The target is a Peptidase C39-like domain-containing protein from Candidatus Aminicenantes bacterium, and the binder is a minibinder of 66 residues.

Target sequence: MIDDFIPEDNEYYRKFYEKQKKGSCGIACVAVYFHKNIKDVLRVDFPNYKGHMSIRDLHSLLILKYGLQCKWRNNHCKKTINLPPNKSAFARIQWVGKGGKFHGYSSWHEASCNTHFILIDADRFFTNDGGWAEIRWLPEYLEPGYITSYIEVPR

Starting binder sequence: MEDEFDEIKDKLNEKLQKKIRKLRELKRNATTEKDKEKYERKMRDAVANFYKKMDKIQELEDKYYQ

This is the structural model for those sequences.
Amino acid sequence: MIDDFIPEDNEYYRKFYEKQKKGSCGIACVAVYFHKNIKDVLRVDFPNYKGHMSIRDLHSLLILKYGLQCKWRNNHCKKTINLPPNKSAFARIQWVGKGGKFHGYSSWHEASCNTHFILIDADRFFTNDGGWAEIRWLPEYLEPGYITSYIEVPR
Amino acid sequence: MEDEFDEIKDKLNEKLQKKIRKLRELKRNATTEKDKEKYERKMRDAVANFYKKMDKIQELEDKYYQ
């Protein structure tokens, strides 16, 4: 599915991000994974969208709407994930860390409420603000954040 | 011990997937809209129950690794 359609123009997703409301990064990841128009995901597949998407909302959408076989996993605030070769992941990034670091936020609660989704696929990861990038750059992209949870999905 | 918690989580994931697959089949075969809504609700309940169990496992894991 992902291999059948890879956006040619990362600038398209950057422009879409600039015009999107806050909290639409999960929607973009779903659109890329399923090769769907972002507006269709937002309007048709997730009509109850209230301006943000939790990882539980995403997991439920994948299972209940798309019938996808997937696993929700806690990643214990690591900068990497352990994926089998035939899997991709929707990963939740949060700017909380071991030892209580908040990375520019006033509290753990505030830091934990600021989440971001990326799509990890083989040796690449997708972000709605940068498009596809090589996986070797993931730790730098995360800095100073961590992957707190992810949903393991088929490639 | 981390592997043991991960195994429990994997089994919970597998059980959820089996239940959702069965409920989706029942929904497809249902002949009334009332029955279709019943199976949809059961699928939502299954997901909610999965999170309840996962929260308990995460709590135990957190205590073990304090």
């Amino acid at each position: 599915m992902i291999d059948d359609f890879i956006p040619e123009d990362n600038e398209y997703y950057r422009k879409f991000y600039e015009k999107q409301k806050k909290g639409s990064c999960g929607i973009a990841c779903v659109a890329v994974y399923f090769h769907k128009n972002i507006k269709d995901v937002l309007r048709v597949d997730f009509p109850n969208y209230k301006g943000h998407m939790s990882i539980r909302d995403l997991h439920s959408l994948l299972i209940l709407k798309y019938g996808l076989q997937c696993k929700w996993r806690n990643n214990h605030c690591k900068k990497t994930i352990n994926l089998p070769p035939n899997k991709s992941a929707f990963a939740r990034i949060q700017w909380v860390g071991k030892g209580g670091k908040f990375h520019g936020y006033s509290s753990w609660h505030e830091a934990s409420c600021n989440t971001h989704f990326i799509l990890i696929d083989a040796d690449r990861f997708f972000t709605n603000d940068g498009g596809w990038a090589e996986i070797r750059w993931l730790p730098e992209y995360l800095e100073p954040g961590y992957i707190t949870s992810y949903i393991e999905v088929p490639r | 011990m981390e592997d043991e918690f991960d195994e429990i989580k994997d089994k919970l994931n597998e059980k959820l997937q089996k239940k959702i697959r069965k409920l989706r089949e029942l929904k497809r075969n249902a002949t009334t809209e009332k029955d279709k809504e019943k199976y949809e609700r059961k699928m939502r309940d299954a997901v909610a129950n999965f999170y309840k169990k996962m929260d308990k496992i995460q709590e135990l894991e957190d205590k073990y690794y304090q």

Every structure and every binding effect described here is a computed prediction, and nothing was measured in a laboratory.

The first round changes one residue in the binder's first helix, Arg21 to Val. In the starting design, which is the first running best, Arg21 hydrogen-bonds to the target's Gln69, a loop residue. The substitution is predicted to be tolerated, with binding about level, and the running best stays as it was. Val21 has only a marginal contact with Gln69 and cannot replace the hydrogen bond. That bond probably contributed little, perhaps because Gln69 can satisfy its polar groups with water instead.

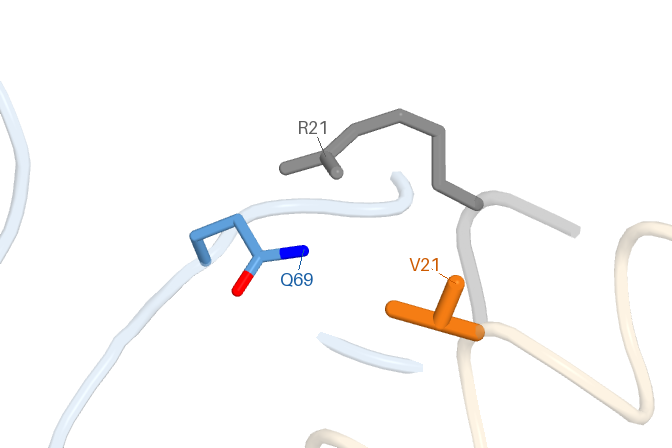
Arg21 to Val beside the target's Gln69, with the old side chain in gray, the new one in orange and the target residue in blue. In every panel, a dashed line is a polar contact in that particular model; a bond that most other predictions lack is treated as absent in the text.

The next round brings two substitutions in the first helix, Gln17 to Leu and Arg24 to Asn. Gln17 lies against the target's Gln69 and its side chain hydrogen-bonds to the backbone of Cys70, while the side chain of Arg24 hydrogen-bonds to the backbone of Ile63. Together the changes are predicted to strengthen binding, and both are carried forward. Leu17 now rests on Gln69 and Lys71, Asn24 has no lasting contact, and the binder's Glu14 gains a salt bridge with Lys71. A greasy side chain may suit position 17 because nonpolar surface there becomes buried, but the pair was tried together and the gain cannot be divided.

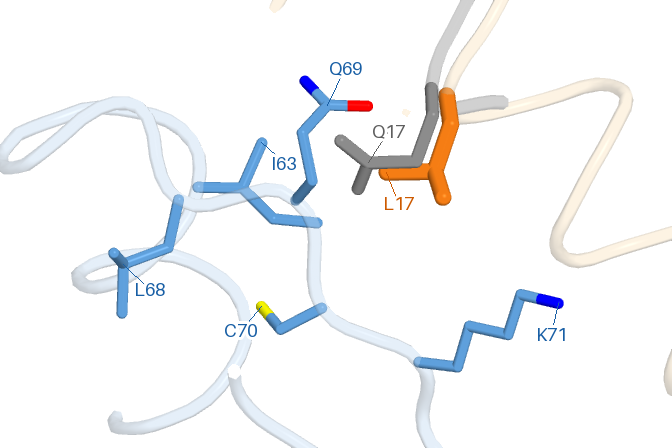
Gln17 to Leu, with the target's Ile63, Leu68, Gln69, Cys70 and Lys71.

In the second helix, Met54 to His comes next. Met54 sits against the target's Trp72, a strand residue with a broad aromatic side chain. This single substitution is predicted to be strongly advantageous, and His54 joins the running best. It still lies on Trp72, and the contacts around it rearrange: the binder's Asp6 now forms a salt bridge with Arg73 and Asp10 rests on Lys71, while Asn13 loses its contacts with Lys71 and Trp72 and Glu14 loses its salt bridge. Histidine's flat aromatic ring is probably a better partner for tryptophan than methionine's flexible chain.

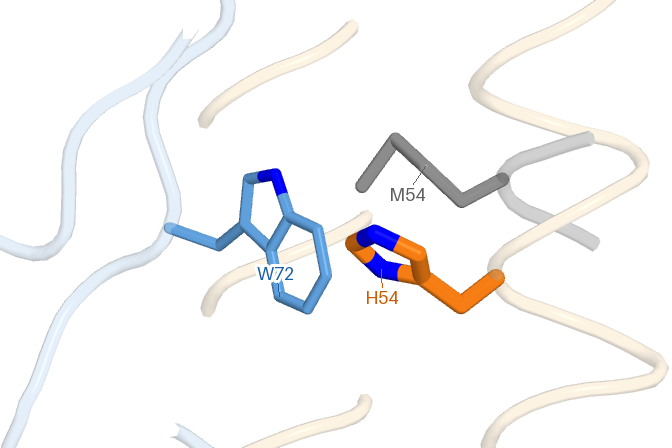
Met54 to His against the target's Trp72.

Two substitutions follow, Glu2 to Asn in the loop at the binder's start and Tyr51 to Asp in the second helix. Glu2 has no lasting contact in the running best. Tyr51 is busy: it touches Arg56, His59 and Trp72 and hydrogen-bonds to His59, Ser60 and the backbone of Arg56. The pair is predicted to be advantageous, and both changes are kept. Asn2 hydrogen-bonds to Arg73, and Asp51 trades the tyrosine's many contacts for a salt bridge with Arg56. Negative charge beside an arginine is a natural match, though how much each substitution contributes is unknown.

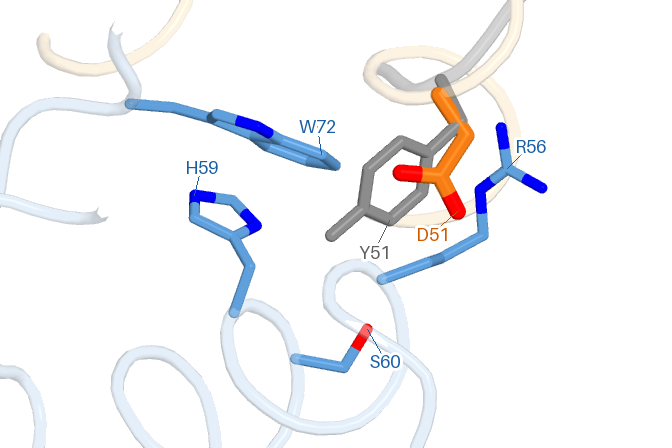
Tyr51 to Asp, with the target's Arg56, His59, Ser60 and Trp72.

Ile20 to Thr alters the middle of the first helix, where Ile20 lies against two nonpolar residues of the target, Ile63 and Leu64. The substitution is predicted to be severely damaging, so Ile20 stays. Thr20 keeps its contact with Ile63 but not with Leu64, and the binder settles in a shifted position, in which Asn2 and Asp6 both let go of Arg73. Threonine is smaller and carries a polar hydroxyl, so it likely fills this greasy spot poorly.

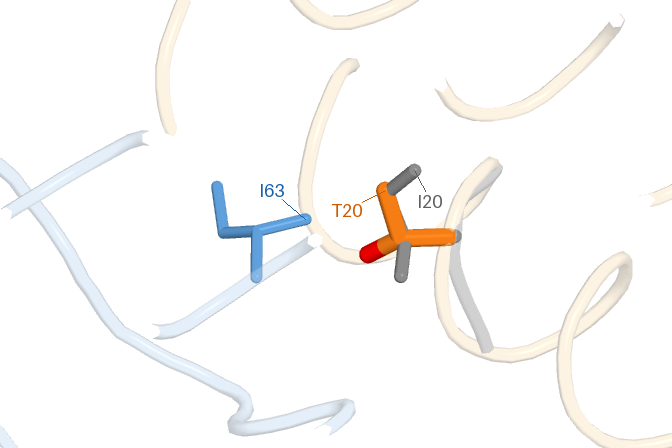
Ile20 to Thr near the target's Ile63, with the old binder laid onto the new pose.

Near the end of the second helix, Glu61 to Thr is the next substitution. Glu61 lies against the target's Asn74 and His76 and hydrogen-bonds to His76. Losing it is predicted to weaken binding greatly, and the running best is unchanged. Thr61 makes only slight contact with the same two residues, and the hydrogen bond is gone. Threonine is shorter and has no charge, so it probably cannot reach or attract the histidine as glutamate does.

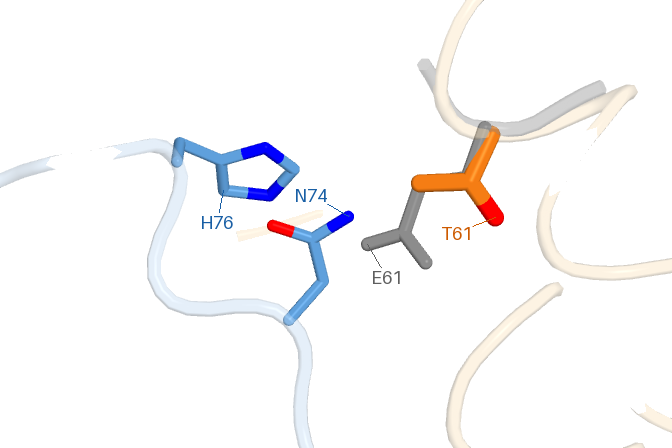
Glu61 to Thr beside the target's Asn74 and His76.

Glu14 to Asp in the first helix and Glu40 to Gln in the second are now introduced together. Glu14 grazes the target's Gln69, and Glu40 has no lasting contact. The combination is predicted to be damaging, and neither change is kept. Yet both new residues find partners: Asp14 forms a salt bridge with Lys71, and the side chain of Gln40 hydrogen-bonds to the backbone of Leu64. The whole binder has shifted, however, and Asn2 and Asp6 lose their contacts with Arg73. Those losses may outweigh the gains, but the contacts alone do not settle it.

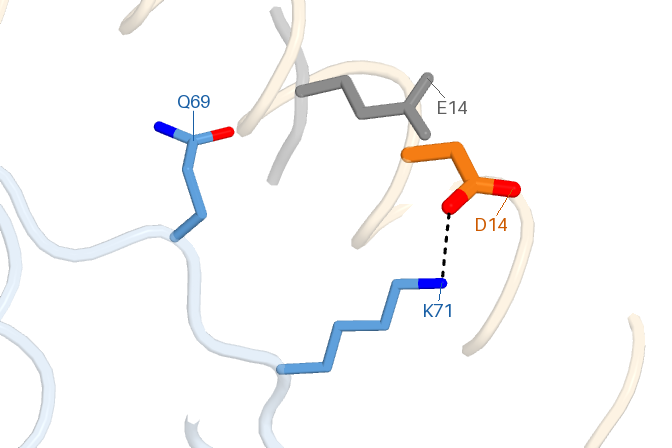
Glu14 to Asp, with the target's Gln69 and Lys71.

Glu40 to Gln is then made alone. Glu40 still touches nothing on the target in the running best. On its own the substitution is predicted to be tolerated, with no real change in binding, and it is not carried forward. Gln40 has no lasting contact either, which fits the neutral result.

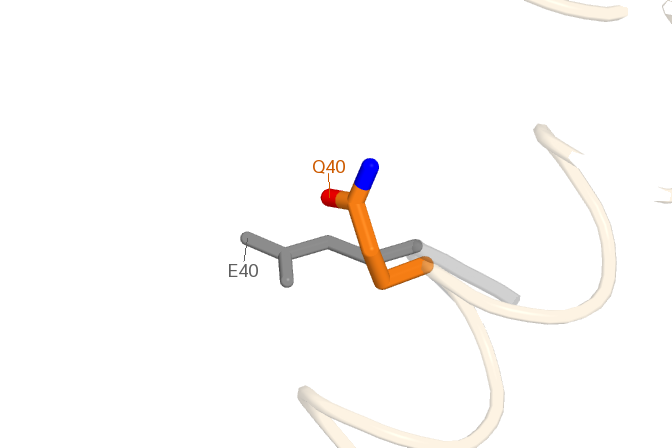
Glu40 to Gln, where no target residue is close enough to be drawn.

Another pair in the second helix comes next, Glu33 to Lys and Lys52 to Arg. Neither original residue has a lasting contact with the target. The two together leave predicted binding about where it was, and the running best stands. Lys33 and Arg52 also remain without contacts. Position 33 even reverses its charge, which suggests that it lies too far from the target for charge to matter much.

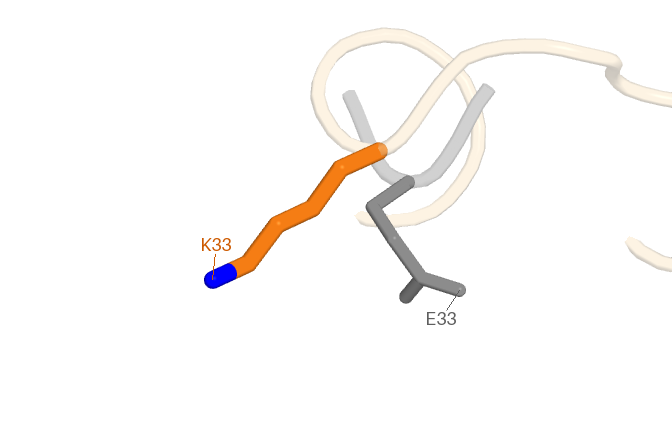
Glu33 to Lys, where no target residue is close enough to be drawn.

Leu17 to Ile returns to the first helix. Leu17 now rests on the target's Gly67, Leu68 and Gln69, all in one loop. The substitution is predicted to weaken binding, and leucine is retained. Ile17 keeps Gln69 and picks up Ile63, but loses Gly67 and Leu68. The two side chains are equally large and equally nonpolar, so the difference probably lies in their shape, since isoleucine branches closer to the backbone.

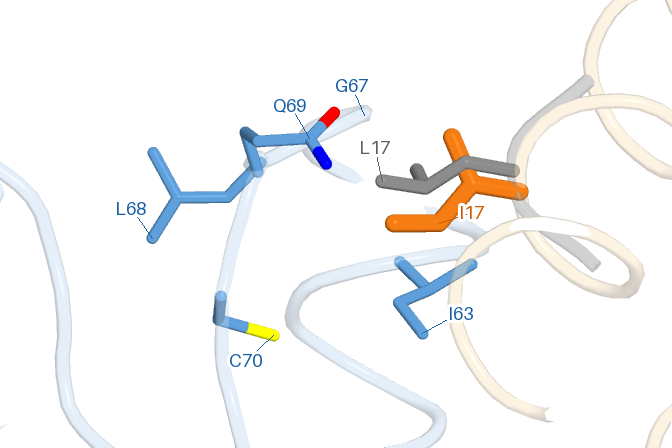
Leu17 to Ile, with the target's Ile63, Gly67, Leu68, Gln69 and Cys70.

Here Glu14 to Asp is tried by itself. Glu14 has only its light touch on Gln69 to lose. Alone, the change is predicted to be tolerated, with binding nearly level, and the running best does not change. Asp14 hydrogen-bonds to Gln69, while Asn2 loses its hydrogen bond to Arg73. Since Glu40 to Gln was also neutral alone, the harm seen when the two were paired belongs to the combination, and the contacts do not say why.

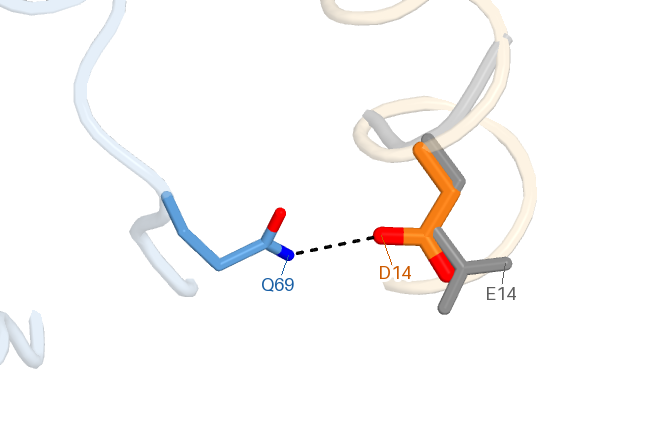
Glu14 to Asp beside the target's Gln69.

Two contact residues change at once in the following round, Leu17 to Ser and Asp55 to Trp. Leu17 covers the loop from Gly67 to Gln69, and Asp55, in the second helix, forms a salt bridge with Arg56. The pair is predicted to be severely damaging and is dropped. The model finds no dependable placement for this binder, so there are no new contacts to interpret. Serine gives up nonpolar surface and tryptophan gives up a negative charge facing an arginine; either loss could hurt, and the two cannot be separated.

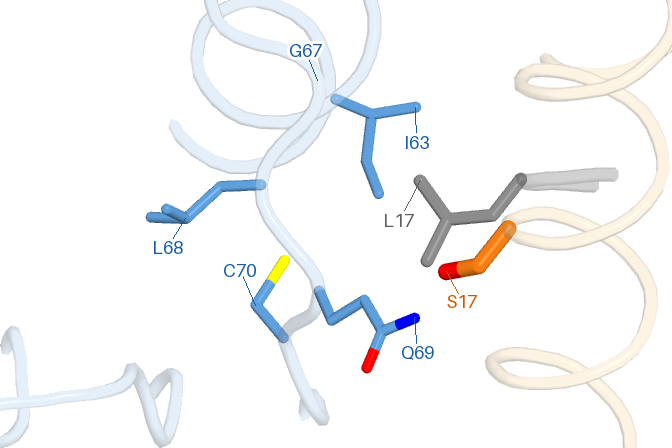
Leu17 to Ser, with the target's Ile63, Gly67, Leu68, Gln69 and Cys70.

Asp3 to Glu, in the opening loop, is paired with Gln58 to Leu in the second helix. Asp3 has no lasting contact, and Gln58 only brushes the target's Asn74 and Ser149. Predicted binding falls steeply, and the running best is kept. Neither Glu3 nor Leu58 has a lasting contact, and two hydrogen bonds disappear elsewhere, from Asn2 to Arg73 and from Glu61 to His76. Leucine cannot offer hydrogen bonds to polar neighbors, which may be part of the trouble, but this round does not assign the blame.

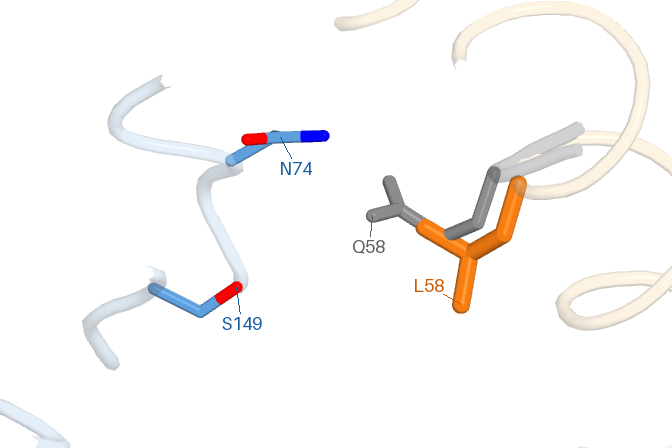
Gln58 to Leu near the target's Asn74 and Ser149.

Met1 to Val and Phe50 to Gln form the next pair. Met1, at the very start of the chain, lightly touches the target's Asn82, while Phe50, in the second helix, rests on His59 and Trp72. The two substitutions are predicted to be severely damaging, and neither enters the running best. Again no trustworthy placement of the binder emerges, so its contacts cannot be read. Exchanging an aromatic ring for a polar chain beside two aromatic residues is the likelier cause, though Met1 to Val is not ruled out.

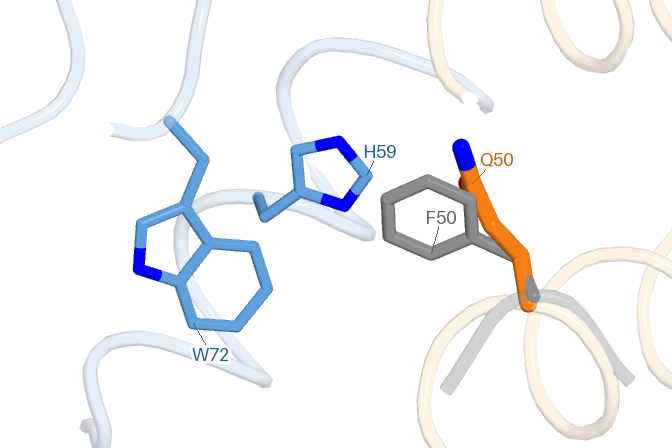
Phe50 to Gln, with the target's His59 and Trp72 and the variant laid onto the earlier design's pose.

Val47 to His and His54 to Ile both fall in the second helix. Val47 lies against the target's Leu64, and His54 against Trp72. Together they are predicted to weaken binding greatly, and the running best keeps its valine and histidine. His47 turns to new partners, touching His59 and Ser60 and hydrogen-bonding to His59 and to the backbone of Ser60, but Leu64 loses its contact with this position. Ile54 still rests on Trp72, and Leu17 loses Leu68. The new hydrogen bonds evidently do not compensate, perhaps because nonpolar contact was lost at 47 and an aromatic ring at 54.

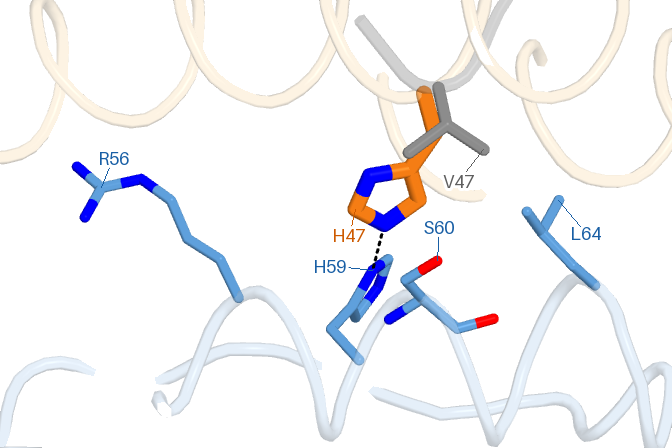
Val47 to His, with the target's Arg56, His59, Ser60 and Leu64.

Gln58 to Leu now appears without a partner. As before, Gln58 makes only light contact with Asn74 and Ser149. The substitution alone is predicted to be damaging, though less so than when it came with Asp3 to Glu, and glutamine stays. Leu58 just reaches Asn74, and Glu61 again loses its hydrogen bond to His76. A nonpolar side chain probably sits poorly among these polar groups.

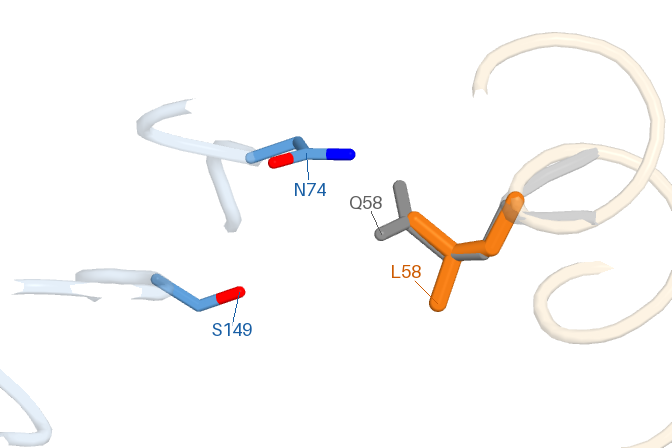
Gln58 to Leu alone, near the target's Asn74 and Ser149.

Asp6 to Glu lengthens an acidic side chain in the first helix. Asp6 lies against the target's Arg73 and forms a salt bridge with it. Despite the retained charge, the change is predicted to be severely damaging, and aspartate remains. Glu6 keeps both contacts with Arg73, and Asp10 even gains a salt bridge with Lys71. Elsewhere, Asn2 loses its hydrogen bond to Arg73, and Leu17 loses Gly67 and Leu68. The extra length may disturb the fit around Arg73, but the contacts do not fully explain so large a drop.

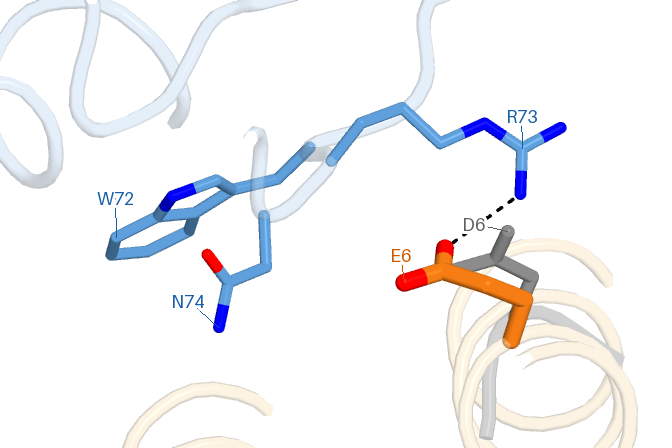
Asp6 to Glu, with the target's Trp72, Arg73 and Asn74.

Asp10 to Ser in the first helix and Asp51 to Gly in the second remove two negative charges together. Asp10 rests on the target's Lys71 and forms a salt bridge with Arg73; Asp51 does the same kind of work at Arg56. Even so, the pair is predicted to be tolerated, with binding about the same, and the running best is left alone. Ser10 and Gly51 have only faint contacts. Meanwhile Asp3 hydrogen-bonds to Asn74 and His76, and the side chain of Asp6 to the backbone of Asn74, which may offset the lost salt bridges.

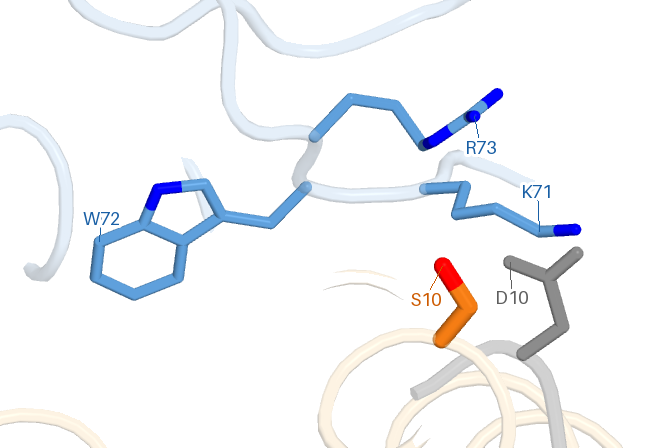
Asp10 to Ser, with the target's Lys71, Trp72 and Arg73.

The last round combines Glu14 to Asp with Phe50 to Leu. Glu14 merely grazes Gln69, and Phe50 rests on His59 and Trp72. The combination is predicted to be severely damaging and is not adopted. No reliable placement results, so the new contacts are unknown. Glu14 to Asp was tolerated alone, which points to Phe50 to Leu: leucine is nonpolar but lacks the aromatic ring that suits His59 and Trp72.

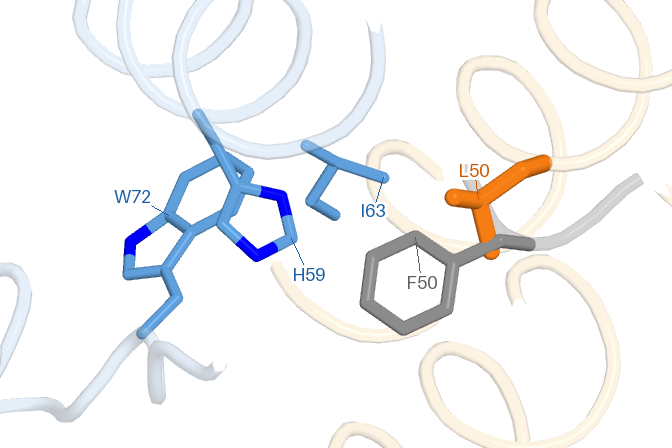
Phe50 to Leu, with the target's His59, Ile63 and Trp72.

The overall best is therefore the running best that carries Asn2, Leu17, Asn24, Asp51 and His54, predicted to bind far better than the starting design.

Final binder sequence: MNDEFDEIKDKLNEKLLKKIRKLNELKRNATTEKDKEKYERKMRDAVANFDKKHDKIQELEDKYYQ

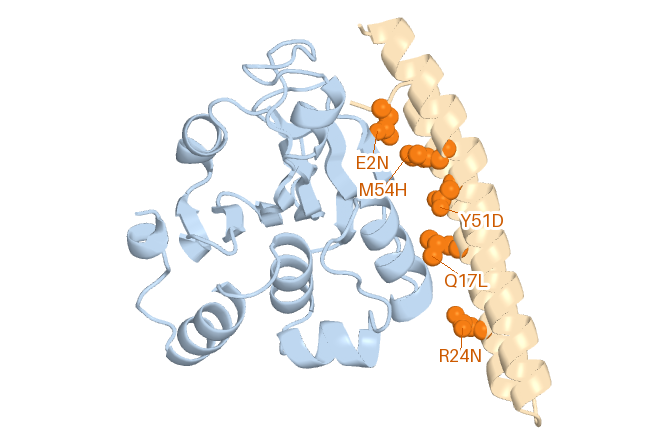
The whole final complex, with the target in pale blue, the binder in pale orange and the side chains that differ from the start as orange spheres.

What this target wants, as far as the predictions show, is a nonpolar and aromatic center with well-placed acids around it. In the first helix they favor leucine at 17, against the loop from Gly67 to Gln69, and isoleucine at 20, against Ile63 and Leu64; isoleucine at 17 and threonine at 20 both cost binding. In the second helix they favor phenylalanine at 50 and histidine at 54, near Trp72. Valine at 47, against Leu64, looks worth keeping, though it was tested only alongside a change at 54.

The target's Arg56, Lys71 and Arg73 invite negative charge, but not every acid counts equally. Aspartate at 6 appears exacting, since even glutamate is predicted to do much worse. Glutamate at 61 matters for His76, and glutamine at 58 is preferred to leucine. Aspartates at 10 and 51 look more replaceable, as losing both together was tolerated; the benefit that came with Asp51 may owe something to Asn2.

The predictions advise against small or polar side chains at 17 and 20, a nonpolar one at 58, and the loss of the ring at 50. Positions 33, 40 and 52, which lie away from the target, tolerate the changes tried, but harmless single changes can still do harm together, as those at 14 and 40 did.